# Substitutions in a minibinder directed at CheD

Target, the probable bacterial chemoreceptor glutamine deamidase CheD: MAQLICGVGDIVISNRPEDSIKTFALGSCVAVIFYAPELKIAGMAHVALPDSTVNVRKAEQKPGYFADTAISHLIRKLKGMGIKKNGQIWIKLAGGANMLDRNGQFSIGKRNVLAIRKHLWRFKLGAIAEDVGFNYSRTVSVCVNNGKIVITSPGRSPKVL

Starting binder, 91 residues: GKKKEKRKKKLLKALLSIAKSPELSEVLAKAQEHLVKVFAKSDDLKELKKVFKRIEKWIEDQKDILSEEEFNILKNRAYEAYAILLYFYNQ

This is the structural model for those sequences.
Amino acid sequence: MAQLICGVGDIVISNRPEDSIKTFALGSCVAVIFYAPELKIAGMAHVALPDSTVNVRKAEQKPGYFADTAISHLIRKLKGMGIKKNGQIWIKLAGGANMLDRNGQFSIGKRNVLAIRKHLWRFKLGAIAEDVGFNYSRTVSVCVNNGKIVITSPGRSPKVL
Amino acid sequence: GKKKEKRKKKLLKALLSIAKSPELSEVLAKAQEHLVKVFAKSDDLKELKKVFKRIEKWIEDQKDILSEEEFNILKNRAYEAYAILLYFYNQ
């Protein structure tokens, strides 16, 4: 039984039923989680910023770091693993909190969520569930065997997304 | 000018708020305070990248001391802080 860690800017994908994919303490970052039930493929991208133009070299090294490159990279990987149609997967989002900006003036979490939705939309995809925003951190895992997503936060009961 | 200095003050306030997050260890909070002081003296992205590389190395040096969970929380918080800095620096 392996827990694969998805850190900032990582894209982690597994088709091993004994695996889970986990990321810790999302603040303004967003976990983009996809699952293909028939093929039992789970994946996670840990997105930190909405637009790769702020650092093209980082986007080349870690395409998961930016919403635009994370989404295009995820789609390419899924196609390489046998996904032929959008209907074979679902997508869920978690994160995008505004913990570090008391007045909301920087709004990085919101910008990340909007950018992710925009780039999913360009591929005719959309999230079927979201746990985004607010002002608390989220630790998120997805089970490869069944696609179950568990979200935990300090001082809150665990939630299934 | 005045707009640039106002933006810098807002960014320094945001960095200090990150340093005082209850999820950060005391050591990272102190390192973040030093980052704020260095950034206050610099107006360019090159200096910001240098400071963050030192913080990144210091975090990696702690991986044998911290649990896997603590290490990943610390790392993710530091990278979130850096992402916010990059965002405002490139506006």
């Amino acid at each position: 039984m392996a827990q694969l860690i998805c850190g900032v800017g990582d894209i982690v994908i597994s088709n091993r039923p004994e695996d889970s994919i986990k990321t810790f303490a999302l603040g303004s970052c967003v976990a983009v989680i996809f699952y293909a039930p028939e093929l039992k493929i789970a994946g996670m991208a840990h997105v930190a910023l909405p637009d790769s133009t702020v650092n093209v070299r980082k986007a080349e090294q870690k395409p998961g770091y930016f919403a635009d490159t994370a989404i295009s990279h995820l789609i390419r990987k899924l196609k390489g693993m046998g996904i032929k149609k959008n209907g074979q997967i679902w997508i869920k989002l978690a994160g995008g909190a505004n913990m570090l900006d008391r007045n909301g003036q920087f709004s990085i979490g919101k910008r990340n969520v909007l950018a992710i939705r925009k780039h999913l939309w360009r591929f005719k995809l959309g999230a079927i569930a979201e746990d985004v925003g607010f002002n608390y951190s989220r630790t998120v895992s997805v089970c490869v065997n069944n696609g179950k997503i568990v979200i935990t936060s300090p001082g809150r009961s665990p939630k299934v997304l | 000018g005045k707009k640039k200095e106002k933006r810098k003050k807002k960014l320094l306030k945001a960095l200090l708020s990150i340093a005082k997050s209850p999820e950060l260890s005391e050591v990272l909070a102190k390192a973040q305070e030093h980052l704020v002081k260095v950034f206050a003296k610099s107006d360019d992205l090159k200096e910001l990248k240098k400071v963050f590389k030192r913080i990144e190395k210091w975090i990696e040096d702690q991986k044998d001391i911290l649990s896997e969970e603590e290490f990943n929380i610390l790392k993710n918080r530091a990278y979130e802080a850096y992402a916010i800095l990059l965002y405002f620096y490139n506006q």

Binder helix 4 initially runs across CheD from Phe24 and Val8, past the Gly27–Ser28 loop, to Leu49, Ile108 and Arg111. Helix 1 meets target Leu100 and Phe106. All structures are model-generated, and binding effects are predicted from them rather than measured. Each binder mutant is compared with the baseline, the best design so far.

## Ser17→Arg, Ile18→Phe

The predicted effect of Ser17→Arg with Ile18→Phe on binding is an improvement. Position 18 switches from target Leu100 to Met99, plausibly because an aromatic ring packs well against methionine. Arg17, like the serine, only grazes target Leu100. Neither substitution is tested alone, and both enter the baseline.

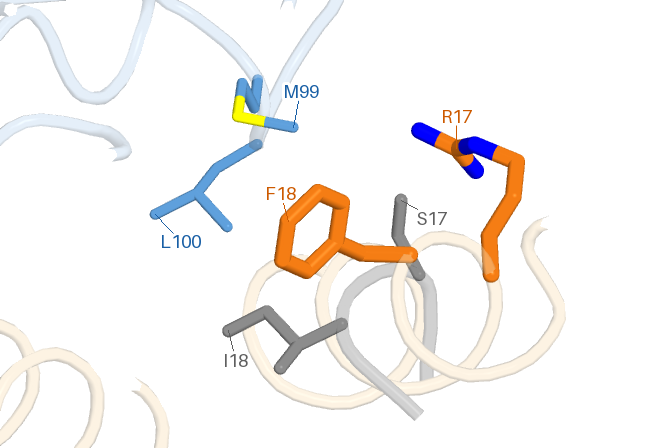
Ile18→Phe and Ser17→Arg beside target Met99 and Leu100, with the old binder superposed on the new pose (old side chains gray, new orange, target blue). Throughout, dashed lines are the polar contacts of just the one model drawn; the text follows the consensus of the predictions, so the two can differ.

## Glu23→Lys, Glu80→Ser, Tyr87→Gly

Should the binder carry Glu23→Lys, Glu80→Ser and Tyr87→Gly, its affinity is expected to fall sharply. No reliable pose emerges. In the baseline, Glu80 hydrogen-bonds to target Gly27 and Ser28, Tyr87 hydrogen-bonds to target Arg111, and Glu23 contacts target Pro154. Shortening both helix 4 side chains probably removes important anchoring.

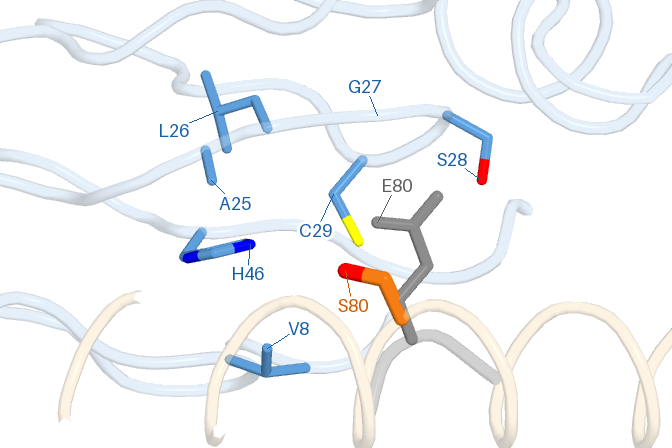
Glu80→Ser near target Gly27, Ser28 and Cys29.

## Arg7→Leu, Leu15→Gln, Ala83→Ile

With Arg7→Leu, Leu15→Gln and Ala83→Ile, computed affinity is greatly decreased relative to the baseline. The original residues contact target Phe106, Leu100 and the Leu49/Tyr65 pair, respectively. The mutant cannot be placed with confidence, leaving the cause unresolved.

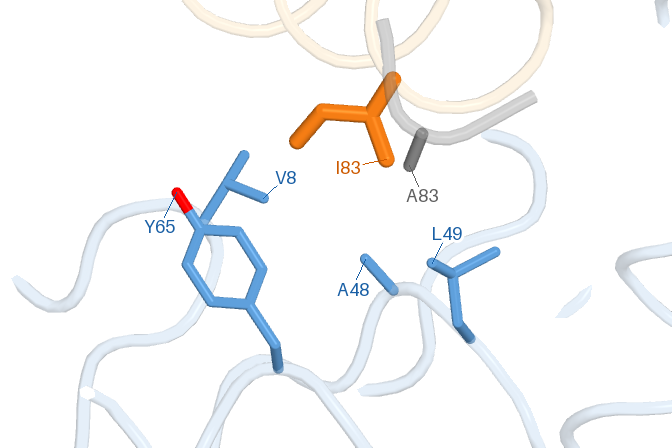
Ala83→Ile near target Ala48, Leu49 and Tyr65.

## Asn72→Gln, Tyr79→His, Ile84→His

The modelled effect of Asn72→Gln, Tyr79→His and Ile84→His is stronger binding. The longer Gln72 reaches target Ile5 as well as Phe24. His79 retains target Val8 and gains packing and a hydrogen bond with Tyr65, while His84 contacts target Ile108 in addition to Leu100. Any of these gains could contribute, and all three substitutions are carried forward.

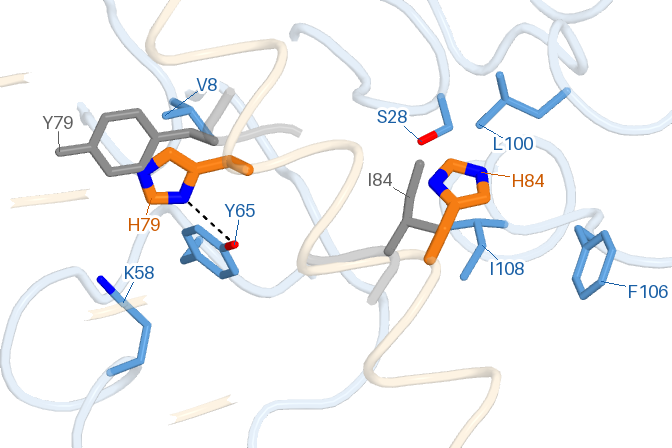
Ile84→His and Tyr79→His with target Val8, Tyr65, Leu100 and Ile108.

## Lys10→Asn, Ala14→Asp, Tyr87→Met

If the binder carries Lys10→Asn, Ala14→Asp and Tyr87→Met, predicted affinity holds about steady. Met87 loses the hydrogen bond to target Arg111 but adds packing against Phe106, which may compensate. Position 14 stays against target Leu100, and position 10 has no stable partner either way. The baseline is retained.

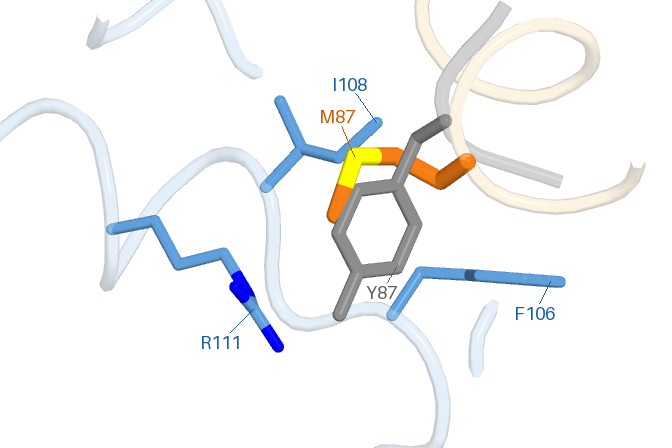
Tyr87→Met beside target Phe106, Ile108 and Arg111.

## Glu80→Asn, Ala83→Leu

For Glu80→Asn with Ala83→Leu, modelled affinity is far below the baseline. No dependable pose is found. The shorter, neutral asparagine may fail to reproduce the glutamate's hydrogen bonds to target Ser28, and leucine may crowd target Leu49.

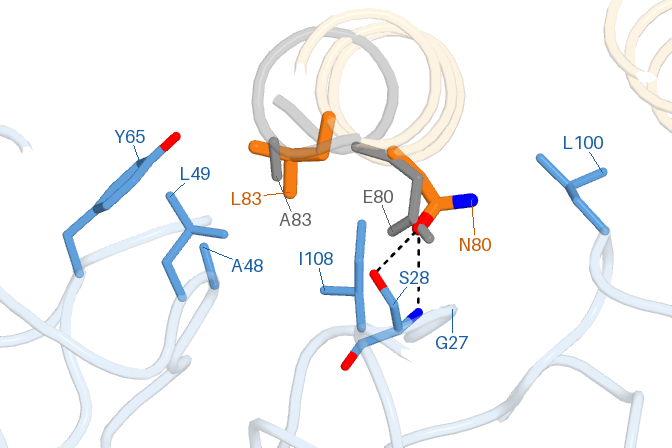
Glu80→Asn and Ala83→Leu near target Gly27, Ser28 and Leu49.

## Glu23→Phe, Gln72→Ser, Asn76→Phe

The predicted effect of Glu23→Phe, Gln72→Ser and Asn76→Phe is a large reduction in binding. Phe76 exchanges a hydrogen bond to the target Phe24 backbone for packing against Gly7, Thr23 and Phe24. Ser72 loses target Ile5, while Phe23 settles against target Pro154 and Gly155. The added aromatic contacts apparently cannot offset the losses.

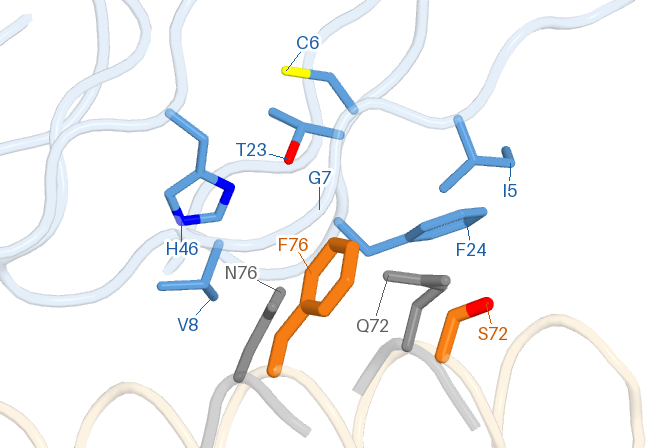
Asn76→Phe and Gln72→Ser with target Ile5, Gly7, Thr23 and Phe24.

## Glu68→Leu, Asn76→Gln, Glu80→Lys

Should the binder carry Glu68→Leu, Asn76→Gln and Glu80→Lys, its affinity is predicted to drop steeply. The pose becomes uncertain. The replaced residues contact target Ile5, Phe24 and Ser28, respectively. Lysine reverses the charge at position 80 and cannot accept hydrogen bonds, so it probably suits the target's Ser28 loop poorly.

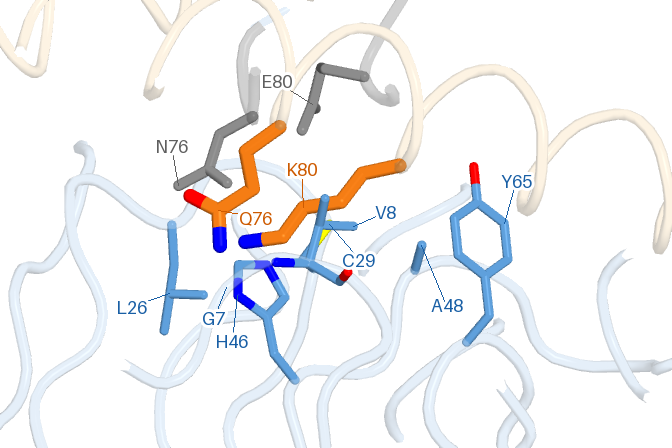
Glu80→Lys and Asn76→Gln, superposed on the earlier pose, near target Val8, Cys29 and His46.

## Lys49→Val, Glu69→Asn, Lys75→His

With Lys49→Val, Glu69→Asn and Lys75→His, computed affinity is much lower than the baseline. No trustworthy pose results. Originally, Glu69 rests on target Phe24, Lys49 skims target Val54 and Asn55, and Lys75 lies near the like-charged target Lys62. These modest contacts do not explain so large a loss.

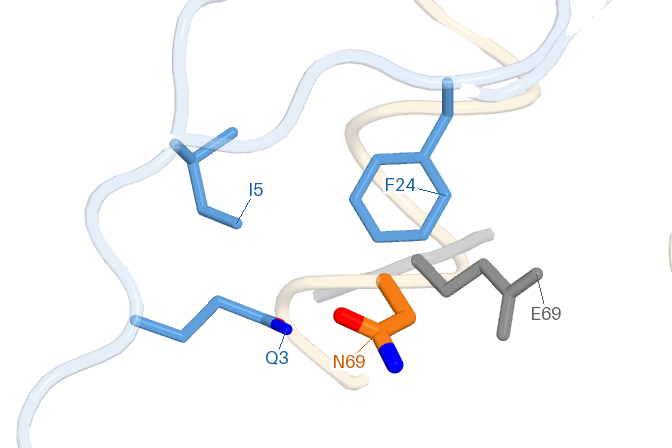
Glu69→Asn near target Gln3, Ile5 and Phe24.

## Leu11→Ala, Glu23→Lys, His79→Phe

The computed effect of Leu11→Ala, Glu23→Lys and His79→Phe is much weaker binding. Phe79 gains target Ala48 and Leu49 but cannot hydrogen-bond to Tyr65. Ala11 no longer reaches target Leu100, and Lys23 has no consistent partner. Both the lost bond and the lost nonpolar contact may matter.

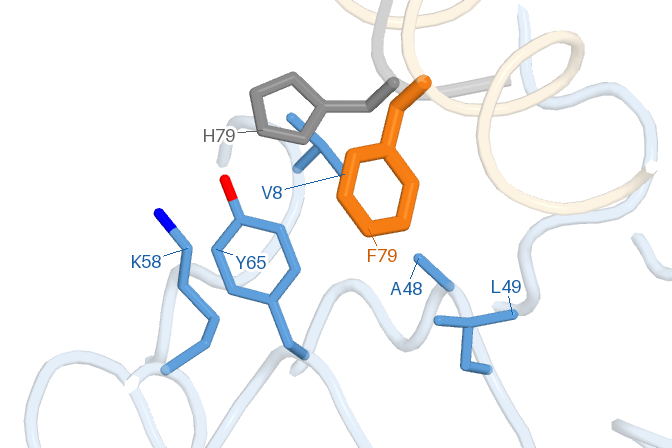
His79→Phe among target Val8, Ala48, Leu49 and Tyr65.

## Arg77→Gln, His79→Gln

If the binder carries Arg77→Gln and His79→Gln, its affinity is expected to fall. Gln77 loses the hydrogen bond to the target Ala25 backbone, and Gln79 keeps target Val8 but loses Tyr65. The pose shifts and helix 1 sheds contacts, suggesting that the original pair helps orient the binder.

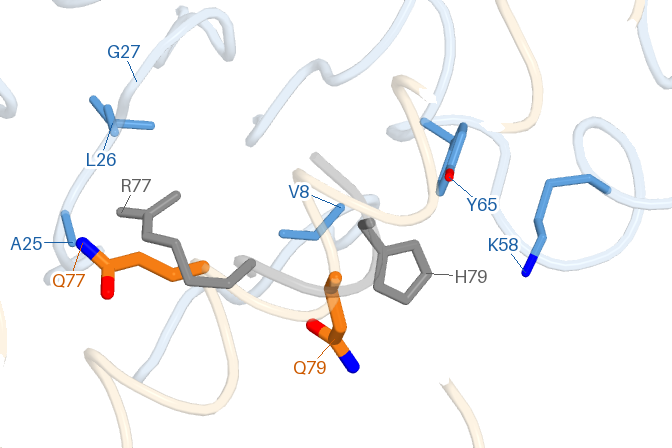
His79→Gln and Arg77→Gln with target Val8, Ala25 and Tyr65.

## Phe18→Lys, Glu23→Lys, Gln72→Leu

For Phe18→Lys, Glu23→Lys and Gln72→Leu, predicted affinity is sharply decreased relative to the baseline. Lys18 keeps target Met99 and hydrogen-bonds to its backbone, but loses target Ser137. Lys23 gives up a marginal contact, and Leu72 retains target Ile5 and Phe24. The contacts explain little; the added positive charge or missing ring may be responsible.

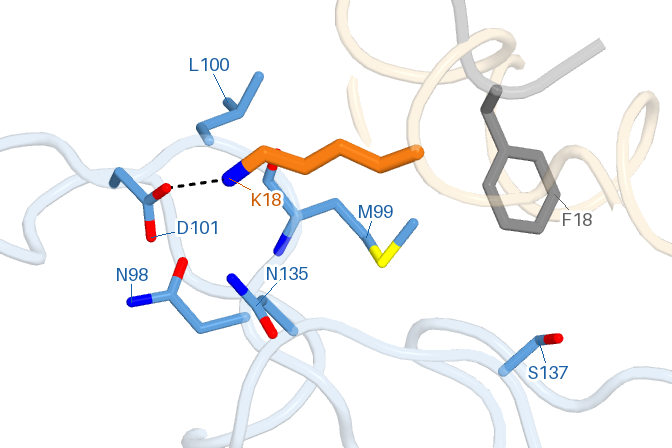
Phe18→Lys near target Met99, Leu100 and Ser137.

## Leu11→Ile, Gln72→Leu, Leu86→Glu

The modelled effect of Leu11→Ile, Gln72→Leu and Leu86→Glu on binding is a reduction. Positions 11 and 72 keep their partners. Glu86 trades packing against target Val54 for hydrogen bonds to Asn55 and Tyr65. This may disturb neighbouring interactions, since binder His79 and Ala83 stop packing against target Tyr65 and Leu49.

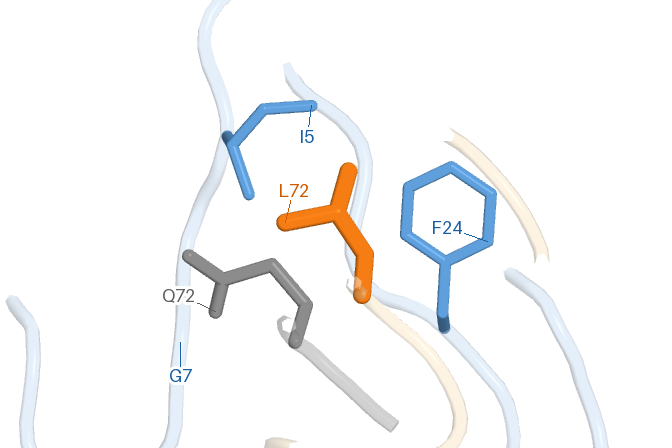
Gln72→Leu beside target Ile5, Gly7 and Phe24.

## Glu68→Lys, Ile73→Ser, Glu80→Asp

Should the binder carry Glu68→Lys, Ile73→Ser and Glu80→Asp, computed affinity falls markedly. Lys68 loses target Ile5, and position 73 remains peripheral. Asp80 still hydrogen-bonds to target Ser28, but the binder moves and its Phe18 leaves target Met99. The shorter acid may preserve its bonds at the expense of the overall fit.

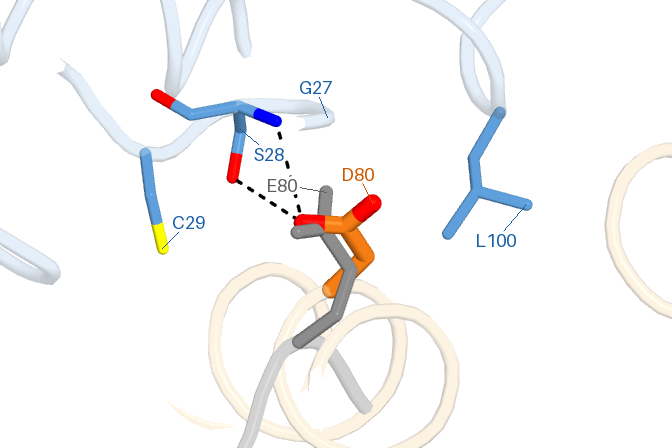
Glu80→Asp with target Gly27, Ser28 and Leu100.

## Leu15→Phe, Glu68→Asp, Asn76→Tyr

With Leu15→Phe, Glu68→Asp and Asn76→Tyr, predicted affinity is far below the baseline. Tyr76 packs broadly, and its backbone hydrogen-bond partner becomes target Cys6 instead of Phe24. Position 15 moves from target Leu100 to Met99, and Asp68 falls short of target Ile5. More packing at position 76 again seems insufficient compensation.

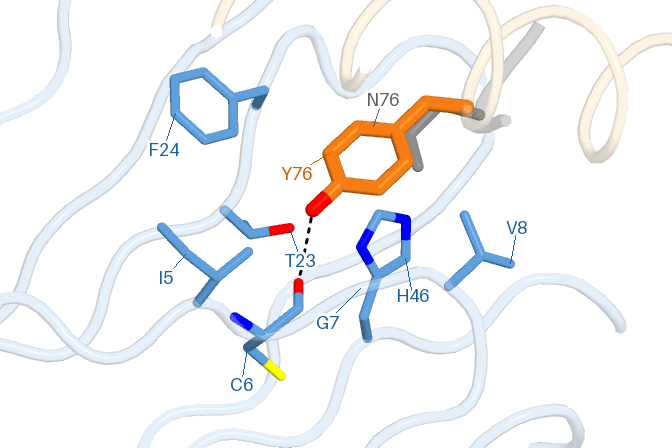
Asn76→Tyr among target Cys6, Val8, Phe24 and His46.

## Arg7→Leu, Leu12→Val, Ala14→Asp

The predicted effect of Arg7→Leu, Leu12→Val and Ala14→Asp on binding is an improvement. Leu7 packs against target Gln105 and Phe106, which arginine only brushes. Asp14 keeps target Leu100 and gains a hydrogen bond to the Arg102 backbone, despite the nearby negative charge of target Asp101. Position 12 stays off the interface. A closer fit to this target loop may explain the gain, and all three join the baseline.

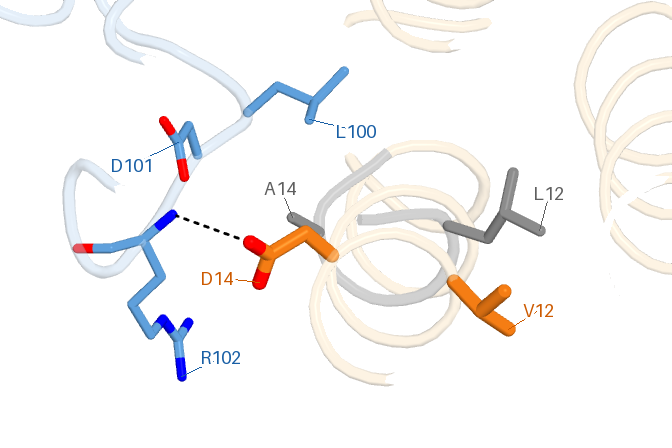
Ala14→Asp and Leu12→Val with target Leu100, Asp101 and Arg102, the old binder superposed on the new pose.

## Leu15→Gln, Ala83→Ile

If the binder carries Leu15→Gln and Ala83→Ile, its affinity is expected to decline. Position 83 stays against target Leu49, but the polar Gln15 contacts target Met99 instead of Leu100. Binder Leu7 and Lys10 also lose target Gln105, suggesting that helix 1 sits less snugly.

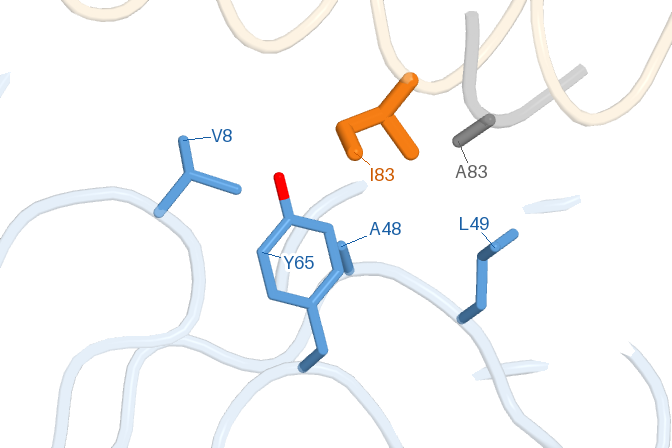
Ala83→Ile beside target Val8, Ala48, Leu49 and Tyr65.

## Lys49→Glu, Ala83→Ile

For Lys49→Glu with Ala83→Ile, modelled affinity roughly matches the baseline, which is retained. Position 49 still only skims target Asn55. Ile83 adds target Ala48, Tyr65 and Ile108, while binder Asp14 loses its bond to target Arg102. Isoleucine appears tolerated here, which points to Gln15 as the likelier liability in the preceding mutant.

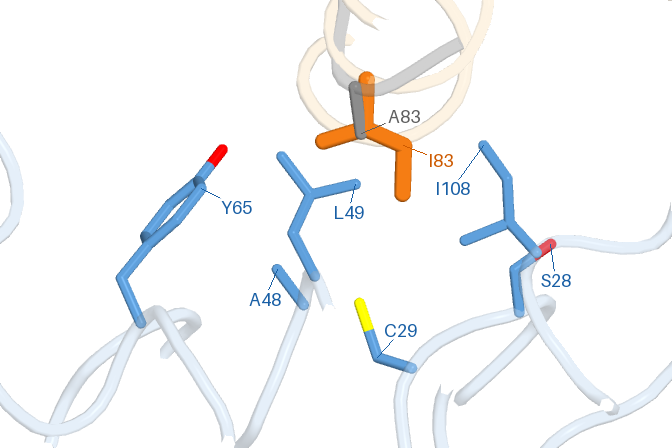
Ala83→Ile among target Ala48, Leu49, Tyr65 and Ile108.

## Final design and the preferences of CheD

The best design combines Arg7→Leu, Leu12→Val, Ala14→Asp, Ser17→Arg, Ile18→Phe, Asn72→Gln, Tyr79→His and Ile84→His. Its interface is confidently modelled, and its predicted binding is far better than that of the starting binder.

Final sequence: GKKKEKLKKKLVKDLLRFAKSPELSEVLAKAQEHLVKVFAKSDDLKELKKVFKRIEKWIEDQKDILSEEEFQILKNRAHEAYAHLLYFYNQ

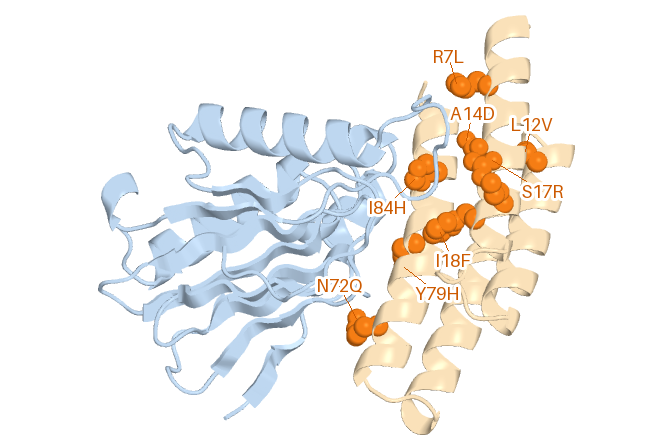
The final complex, with CheD pale blue, the binder pale orange and substituted side chains as orange spheres.

Because substitutions come in groups, individual preferences are inferred. On binder helix 4, the predictions favor precisely placed polar groups: Glu80 at the target's Gly27–Ser28 loop, Asn76 and Arg77 at the backbone of target Phe24 and Ala25, and His79 at target Tyr65. Binder Glu68 and Gln72 are long enough to reach target Ile5, and His84 spans target Leu100 and Ile108. Position 83 can accommodate alanine or isoleucine, and position 87 tyrosine or methionine.

On helix 1, the predictions favor nonpolar side chains at positions 7, 11, 15 and 18 against target Met99, Leu100 and Phe106, with a hydrogen-bond acceptor at position 14. They disfavor shortening or reversing the charge of binder Glu80, aromatic bulk at position 76, and polar or charged residues at 15 and 18. Every mutant replacing binder Glu23 also fares poorly, although its light contacts do not explain why. Extra packing is best avoided where it costs the native hydrogen bonds in the middle of helix 4.